# A helical minibinder against elongation factor P

This site on elongation factor P from Acidobacteriota posed a problem of mixed chemistry. Its strands presented aromatic and aliphatic side chains right beside polar and charged ones, so a binder had to cover nonpolar surface while accommodating groups that are costly to strip of water.

Target sequence: MSCRPASFLYNDAHGFHFMDEKSYDQATFSEDAVDADRGYLKEGGSLQVLKYNGNPVSLQLPQYVELAVVSADLGLRGDTAAGVATKQATLETGLSVRVPLFIKEGELVRVNTQTGEVAGRA

Starting binder, 71 residues: NPAEDARLRAQIRQLIREIERLIRQFSRAERQRKMRALQQLMERAGGADPRTRKRAFKVLLRFLRLLKRDQ

Computed backbone of the complex, before any changes:
Amino acid sequence: MSCRPASFLYNDAHGFHFMDEKSYDQATFSEDAVDADRGYLKEGGSLQVLKYNGNPVSLQLPQYVELAVVSADLGLRGDTAAGVATKQATLETGLSVRVPLFIKEGELVRVNTQTGEVAGRA
Amino acid sequence: NPAEDARLRAQIRQLIREIERLIRQFSRAERQRKMRALQQLMERAGGADPRTRKRAFKVLLRFLRLLKRDQ
Repeated sequence: MSCRPASFLYNDAHGFHFMDEKSYDQATFSEDAVDADRGYLKEGGSLQVLKYNGNPVSLQLPQYVELAVVSADLGLRGDTAAGVATKQATLETGLSVRVPLFIKEGELVRVNTQTGEVAGRA
Repeated sequence: NPAEDARLRAQIRQLIREIERLIRQFSRAERQRKMRALQQLMERAGGADPRTRKRAFKVLLRFLRLLKRDQ
């Protein structure tokens, strides 16, 4: 088993395409192999590709990724009673998350890839 | 859109020239490996439709950014 630094390039009808950041070799993962991780794959984003006997077998996401907000609620919804207000937003990858009310469309947020929660403004 | 695709082809040619210029700044052994990688990326882009050309452009741009990082 070896872990290789890689960049996510794009997805198409053939799958999700990655490039090793040192060798420049490309690897392709099926949609099923990427599964829930797709929401954290930003074009040009860095991650690790796990290999077994030279074959790509899985992805290893960084703890945090920075993703842009492409749409967000108007902030008309209040929080419950906790004193912390959040609103729904959709990120550039299609991921749906809760963000603080001050976050606007076009801004970058840090997302914890293990929990799916926004950790703050990037 | 034929005009947009023509601009994209020109951008790709310019990007390739920039990549080649940067590769020449590496050691002889590294130049060979990097030039082979560029050739493979260009072969995948050759004769492609506009959608495939857009993807080729993104790959070449990422390659350039990695070269600049490693410089």

Nothing was measured at the bench: every structure and outcome here was computationally predicted. The binder met the target through helices 2 and 3. Each step mutated the template, meaning the best design up to that point, and was compared with it.

## The flanking contacts

In step 1, R44H made the modelled interaction much weaker. R44, on binder helix 2, had hydrogen-bonded to target Q26, whereas the histidine variant could not be placed reliably. The ring may have fitted poorly, but the contacts did not establish a cause.

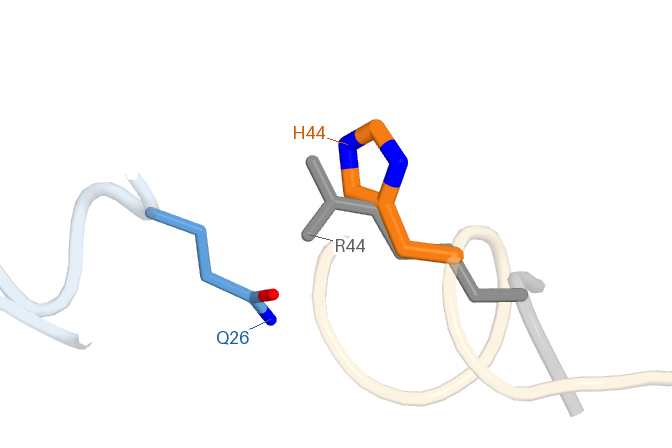
R44H near target Q26, overlaid on the earlier pose, with the old side chain gray, the new one orange and target residues blue. Here and below, any dashes link polar atoms that lie close in one sampled model; the text follows the consensus of the predictions, so the two can differ.

Step 2, A37V+L67Y, also weakened the modelled interaction greatly. Binder A37 had rested against target Y24, which L67 on helix 3 only grazed. No dependable pose emerged. Added bulk around Y24 was a plausible cause, though neither mutation could be singled out.

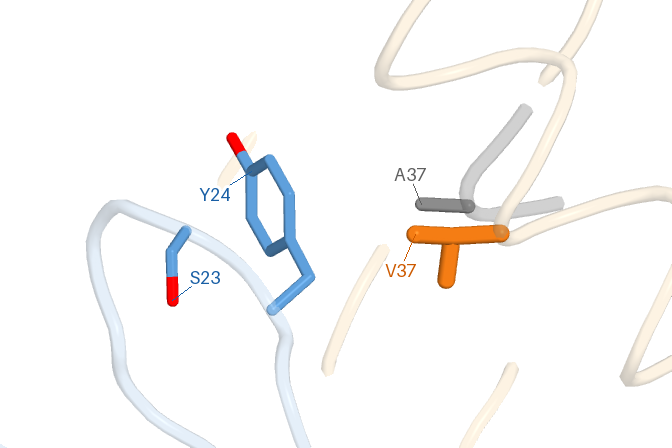
A37V overlaid on the earlier pose, beside target S23 and Y24.

K58E, in step 3, gave a far weaker modelled interaction. The binder's lysine had lain against target E43 in a salt bridge, and the variant's placement was uncertain. Swapping an attraction for two facing negative charges probably accounted for the loss.

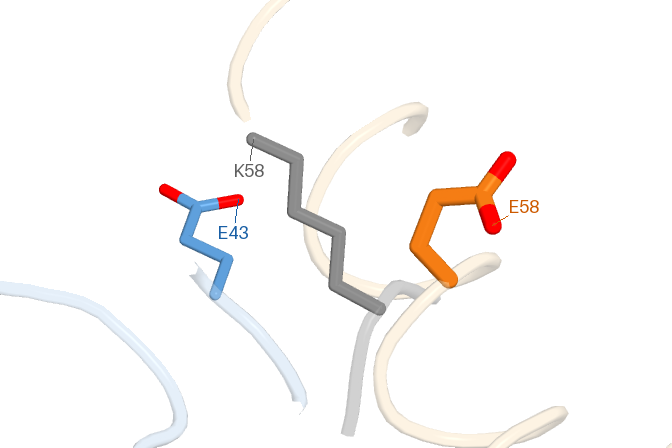
K58E with target E43.

## Helix 3 opposite Y10 and D12

Step 4 introduced R55E+L66K and left the modelled interaction about the same. Binder R55 had touched target Y10 and formed a salt bridge with D12, but E55 kept no consistent contact. K66 retained the leucine's packing against target E21 and Y24, reached M19 and hydrogen-bonded to the E21 backbone. The pose shifted, and binder K58 parted from E43. The template was unchanged.

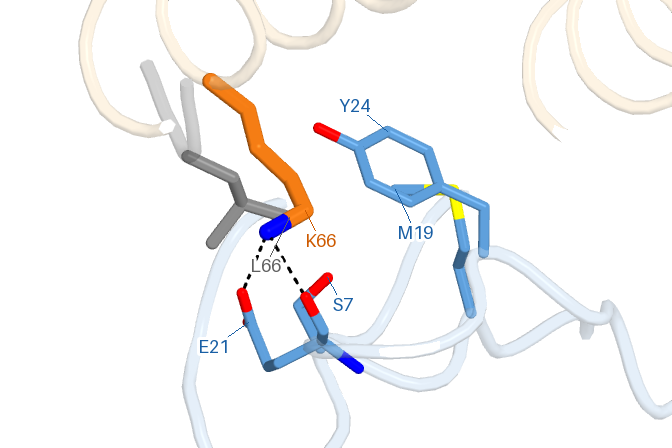
L66K with target S7, M19, E21 and Y24.

With R55E alone, in step 5, the modelled interaction got weaker. The glutamate still touched target Y10 but put a negative charge next to D12. By inference, L66K had offset this cost in the previous step.

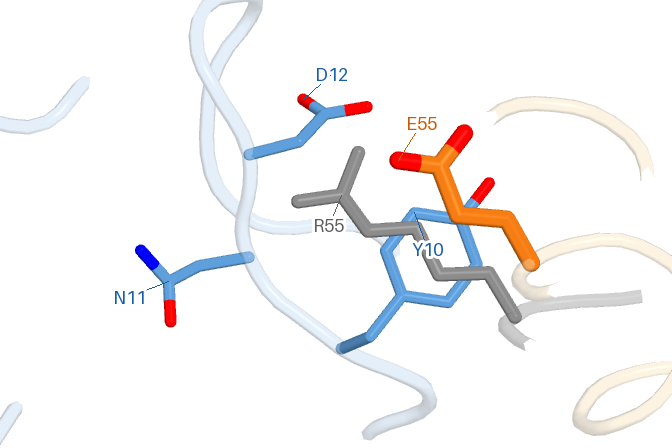
R55E with target Y10, N11 and D12.

R55V likewise weakened the modelled interaction in step 6, and its pose was uncertain. Valine brings no charge to repel target D12, which suggested that losing the arginine was costly in itself.

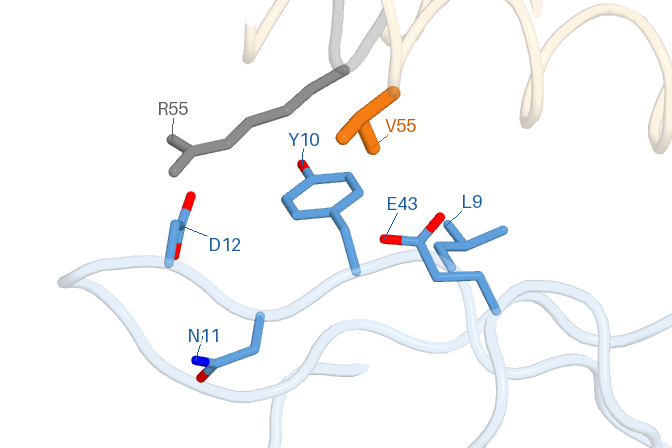
R55V with target L9, Y10, N11, D12 and E43.

## The patch around L9

In step 7, R62I made the modelled interaction much stronger. On binder helix 3, R62 had lain across target S7, L9, M19 and G44, with hydrogen bonds to S7 and S46 and a salt bridge to E21. Isoleucine touched only L9 and G44. Nearby, binder F63 gained contact with M19 and R65 bonded to the G44 backbone, while K34 packed against Y24.

A compact hydrophobe probably suited this patch better than a long, charged side chain, whose polar bonds may not have repaid the cost of shedding water. R62I entered the template.

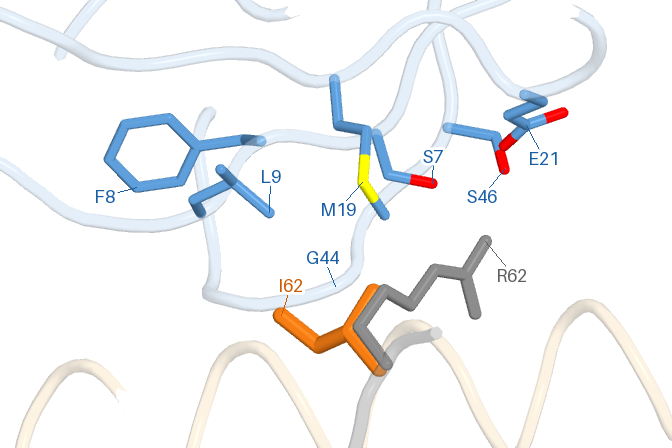
R62I with target S7, F8, L9, M19, E21, G44 and S46.

## Y24 and the polar rim

Step 8, K34R, produced a weaker modelled interaction. Like the lysine, the binder's new arginine packed against target Y24 and hydrogen-bonded to it. The design even gained contacts elsewhere, so these offered no explanation.

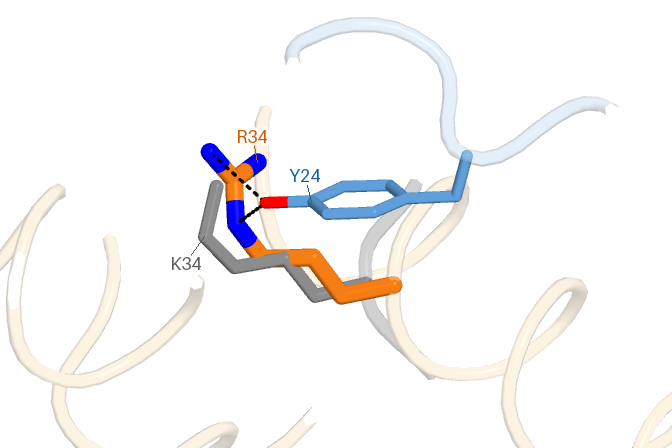
K34R with target Y24.

A37P+R69K made little difference to the modelled interaction in step 9 and was not kept. Proline sat against target Y24 as alanine had, while K69 did not maintain the arginine's salt bridge to E21. Binder L66 gained packing on M19 and Y24, but K34 and R44 lost their hydrogen bonds, so gains and losses may have cancelled.

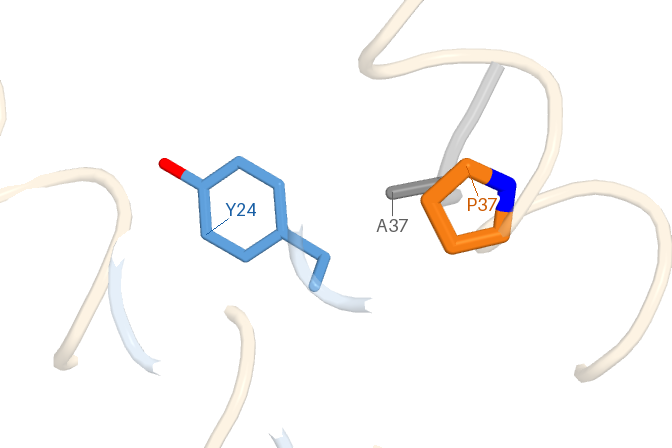
A37P with target Y24.

The modelled interaction also held roughly level with R44N+R65S in step 10, and the template stayed. Binder R44 had bonded to target Q26 and R65 to the G44 backbone, and neither shorter replacement kept a regular contact. Both bonds therefore looked dispensable, as solvent-exposed ones often are.

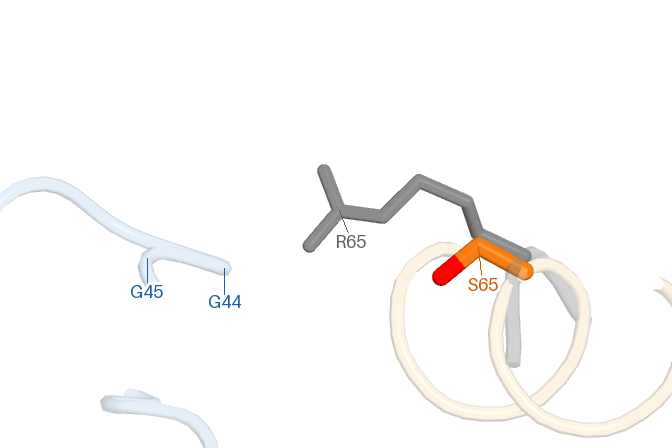
R65S with target G44 and G45.

In step 11, R55M+R69L weakened the modelled interaction. Methionine preserved the contact with target Y10 but could not pair with D12, and leucine gave up the salt bridge to E21. The result agreed with the earlier losses at binder position 55, although R69L may have contributed.

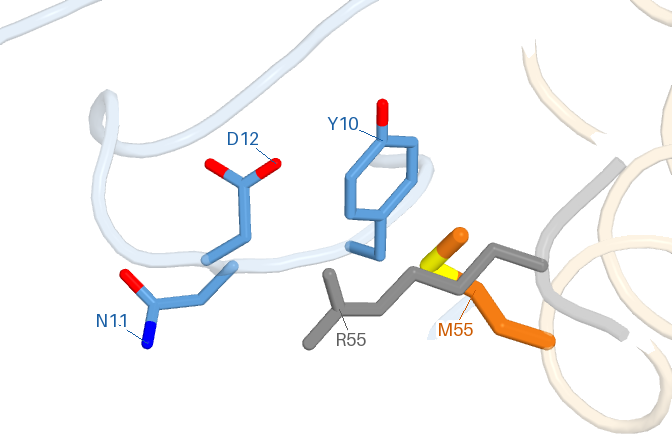
R55M with target Y10, N11 and D12.

## Helix 3 packing and the Q26 edge

After I62L+L67Y, in step 12, the modelled interaction was far weaker. Binder I62 had fitted against target L9 and G44, with L67 at the fringe of Y24, and the variant had no trustworthy pose. L67Y had also been present in step 2, which made the bulky tyrosine a suspect, but it was never tested alone.

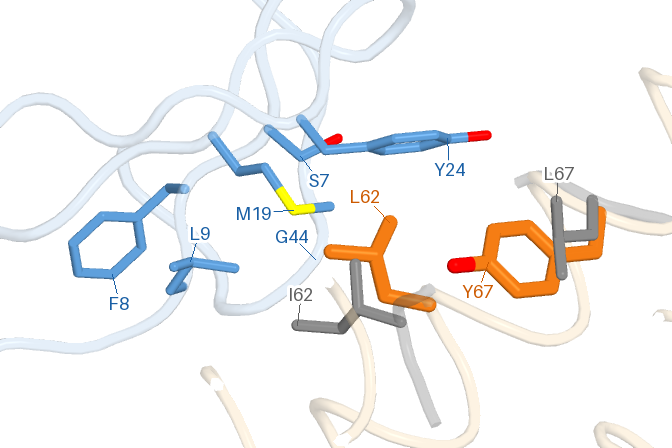
I62L+L67Y with target S7, F8, L9, M19, Y24 and G44.

Step 13 tested R44N by itself, with essentially no change in the modelled interaction, and it was not adopted. The binder's asparagine only brushed target Q26. Since the hydrogen bond could go so cheaply, its loss was unlikely to explain the histidine result in step 1.

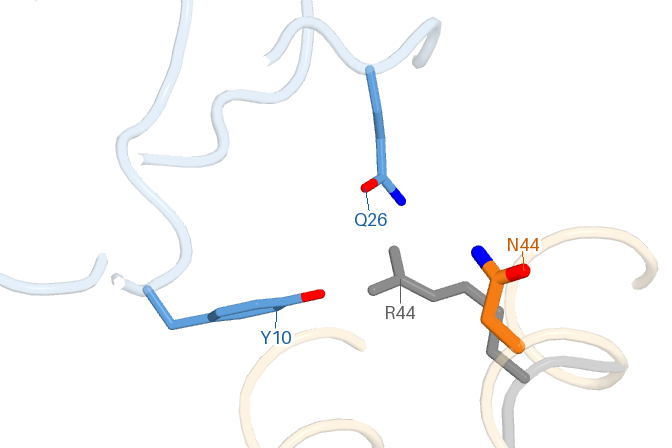
R44N with target Y10 and Q26.

R44Q+L67I strengthened the modelled interaction in step 14. Glutamine kept the hydrogen bond to target Q26 without the charge, and isoleucine, like leucine, hardly reached Y24. Elsewhere on the binder, L41 met M19 as F63 left it, L66 packed against Y24, and D70 hydrogen-bonded to Y24. A subtle reseating may have helped, though the credit could not be divided. Both mutations joined the template.

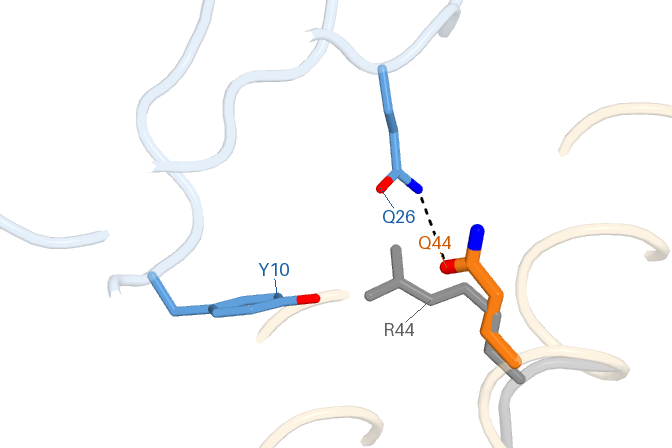
R44Q with target Y10 and Q26.

## The E21 loop and neighbouring strands

Step 15, K34P+D70N, gave a stronger modelled interaction. Proline kept the packing on target Y24 but lost the lysine's hydrogen bond. At the end of binder helix 3, D70 had bonded only to Y24, whereas N70 also reached K22 and the backbone of E21. Binder F63 and L66 settled on M19, and Q44 let go of Q26.

Unlike aspartate, an amide can donate hydrogen bonds as well as accept them, and it places no negative charge near E21. That may have suited the loop, but proline's share was unknown. Both mutations were carried forward.

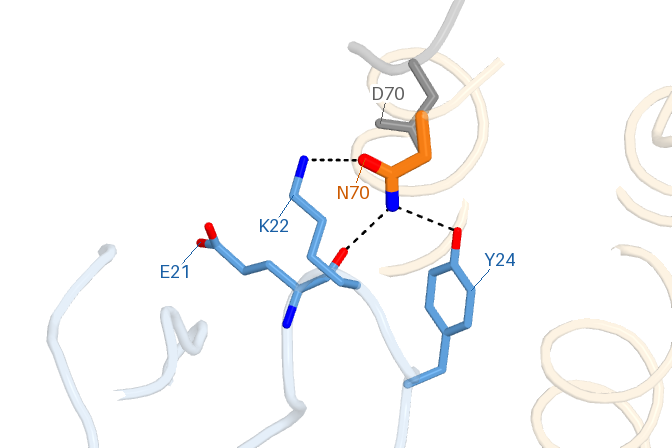
D70N with target E21, K22 and Y24.

The modelled interaction got weaker with R55I+N70F in step 16. Isoleucine touched target Y10 but lost the D12 salt bridge. Phenylalanine merely skimmed Y24 and could not reproduce the asparagine's hydrogen bonds. Either loss could have been responsible.

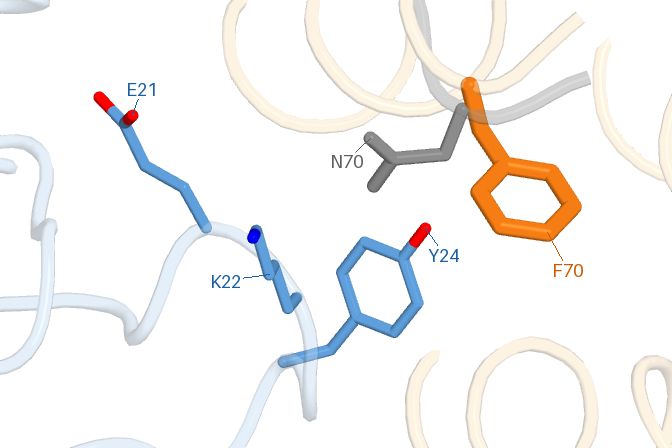
N70F with target E21, K22 and Y24.

In step 17, V59H+N70E weakened the modelled interaction sharply, leaving no reliable pose. Binder V59 had nestled against target L9 and Y10, where a larger, polar ring might fit badly. Glutamate also returned a negative charge to the vicinity of E21. The two effects were not separated.

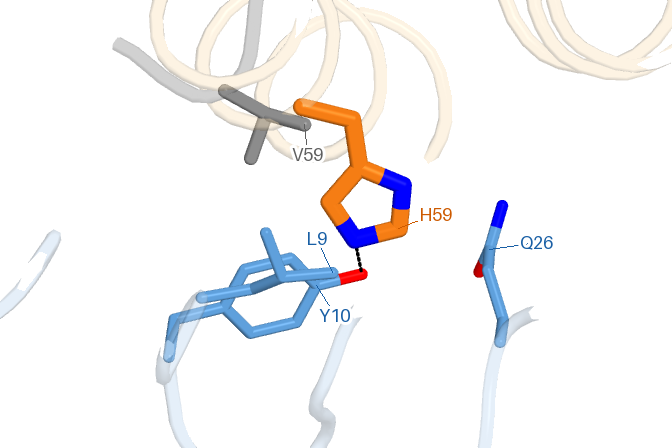
V59H with target L9, Y10 and Q26.

## What the target wanted

The best design came from step 15 and carried K34P+R44Q+R62I+L67I+D70N. Its interface was confidently predicted, and its modelled interaction was far stronger than that of the starting binder.

Final binder: NPAEDARLRAQIRQLIREIERLIRQFSRAERQRPMRALQQLMEQAGGADPRTRKRAFKVLLIFLRLIKRNQ

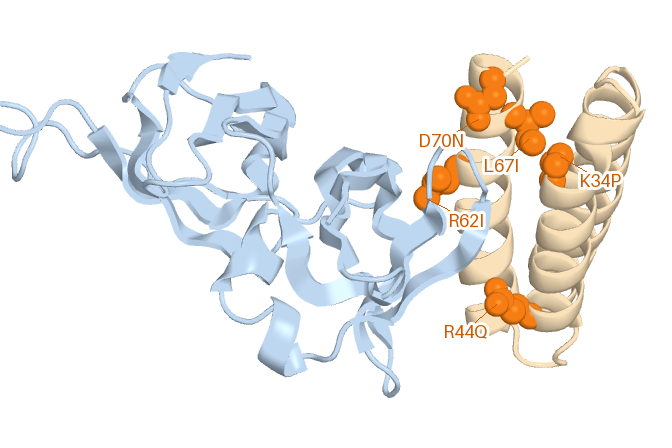
The final complex, with the target pale blue, the binder pale orange and side chains that differ from the start as orange spheres.

The predictions favored a hydrophobic stripe along binder helix 3, with V59 and I62 on target L9, F63 and L66 on M19, and F63 and I67 on Y24. Isoleucine in place of arginine at 62 was the clearest single gain. From helix 2, P34 also rested on Y24.

Around that stripe they favored matched polar partners: binder R55 opposite target D12, K58 opposite E43, and a neutral amide at 70 for the E21 loop and Y24, although N70 was never tested alone. The bonds made by binder residues 44, 65 and 69 appeared more negotiable.

They disfavored acids at binder positions 55 and 58, uncharged replacements for R55, arginine at 34 and histidine at 44. Tyrosine at 67, histidine at 59, and phenylalanine or glutamate at 70 also looked best avoided, though the evidence against them came only from paired mutations.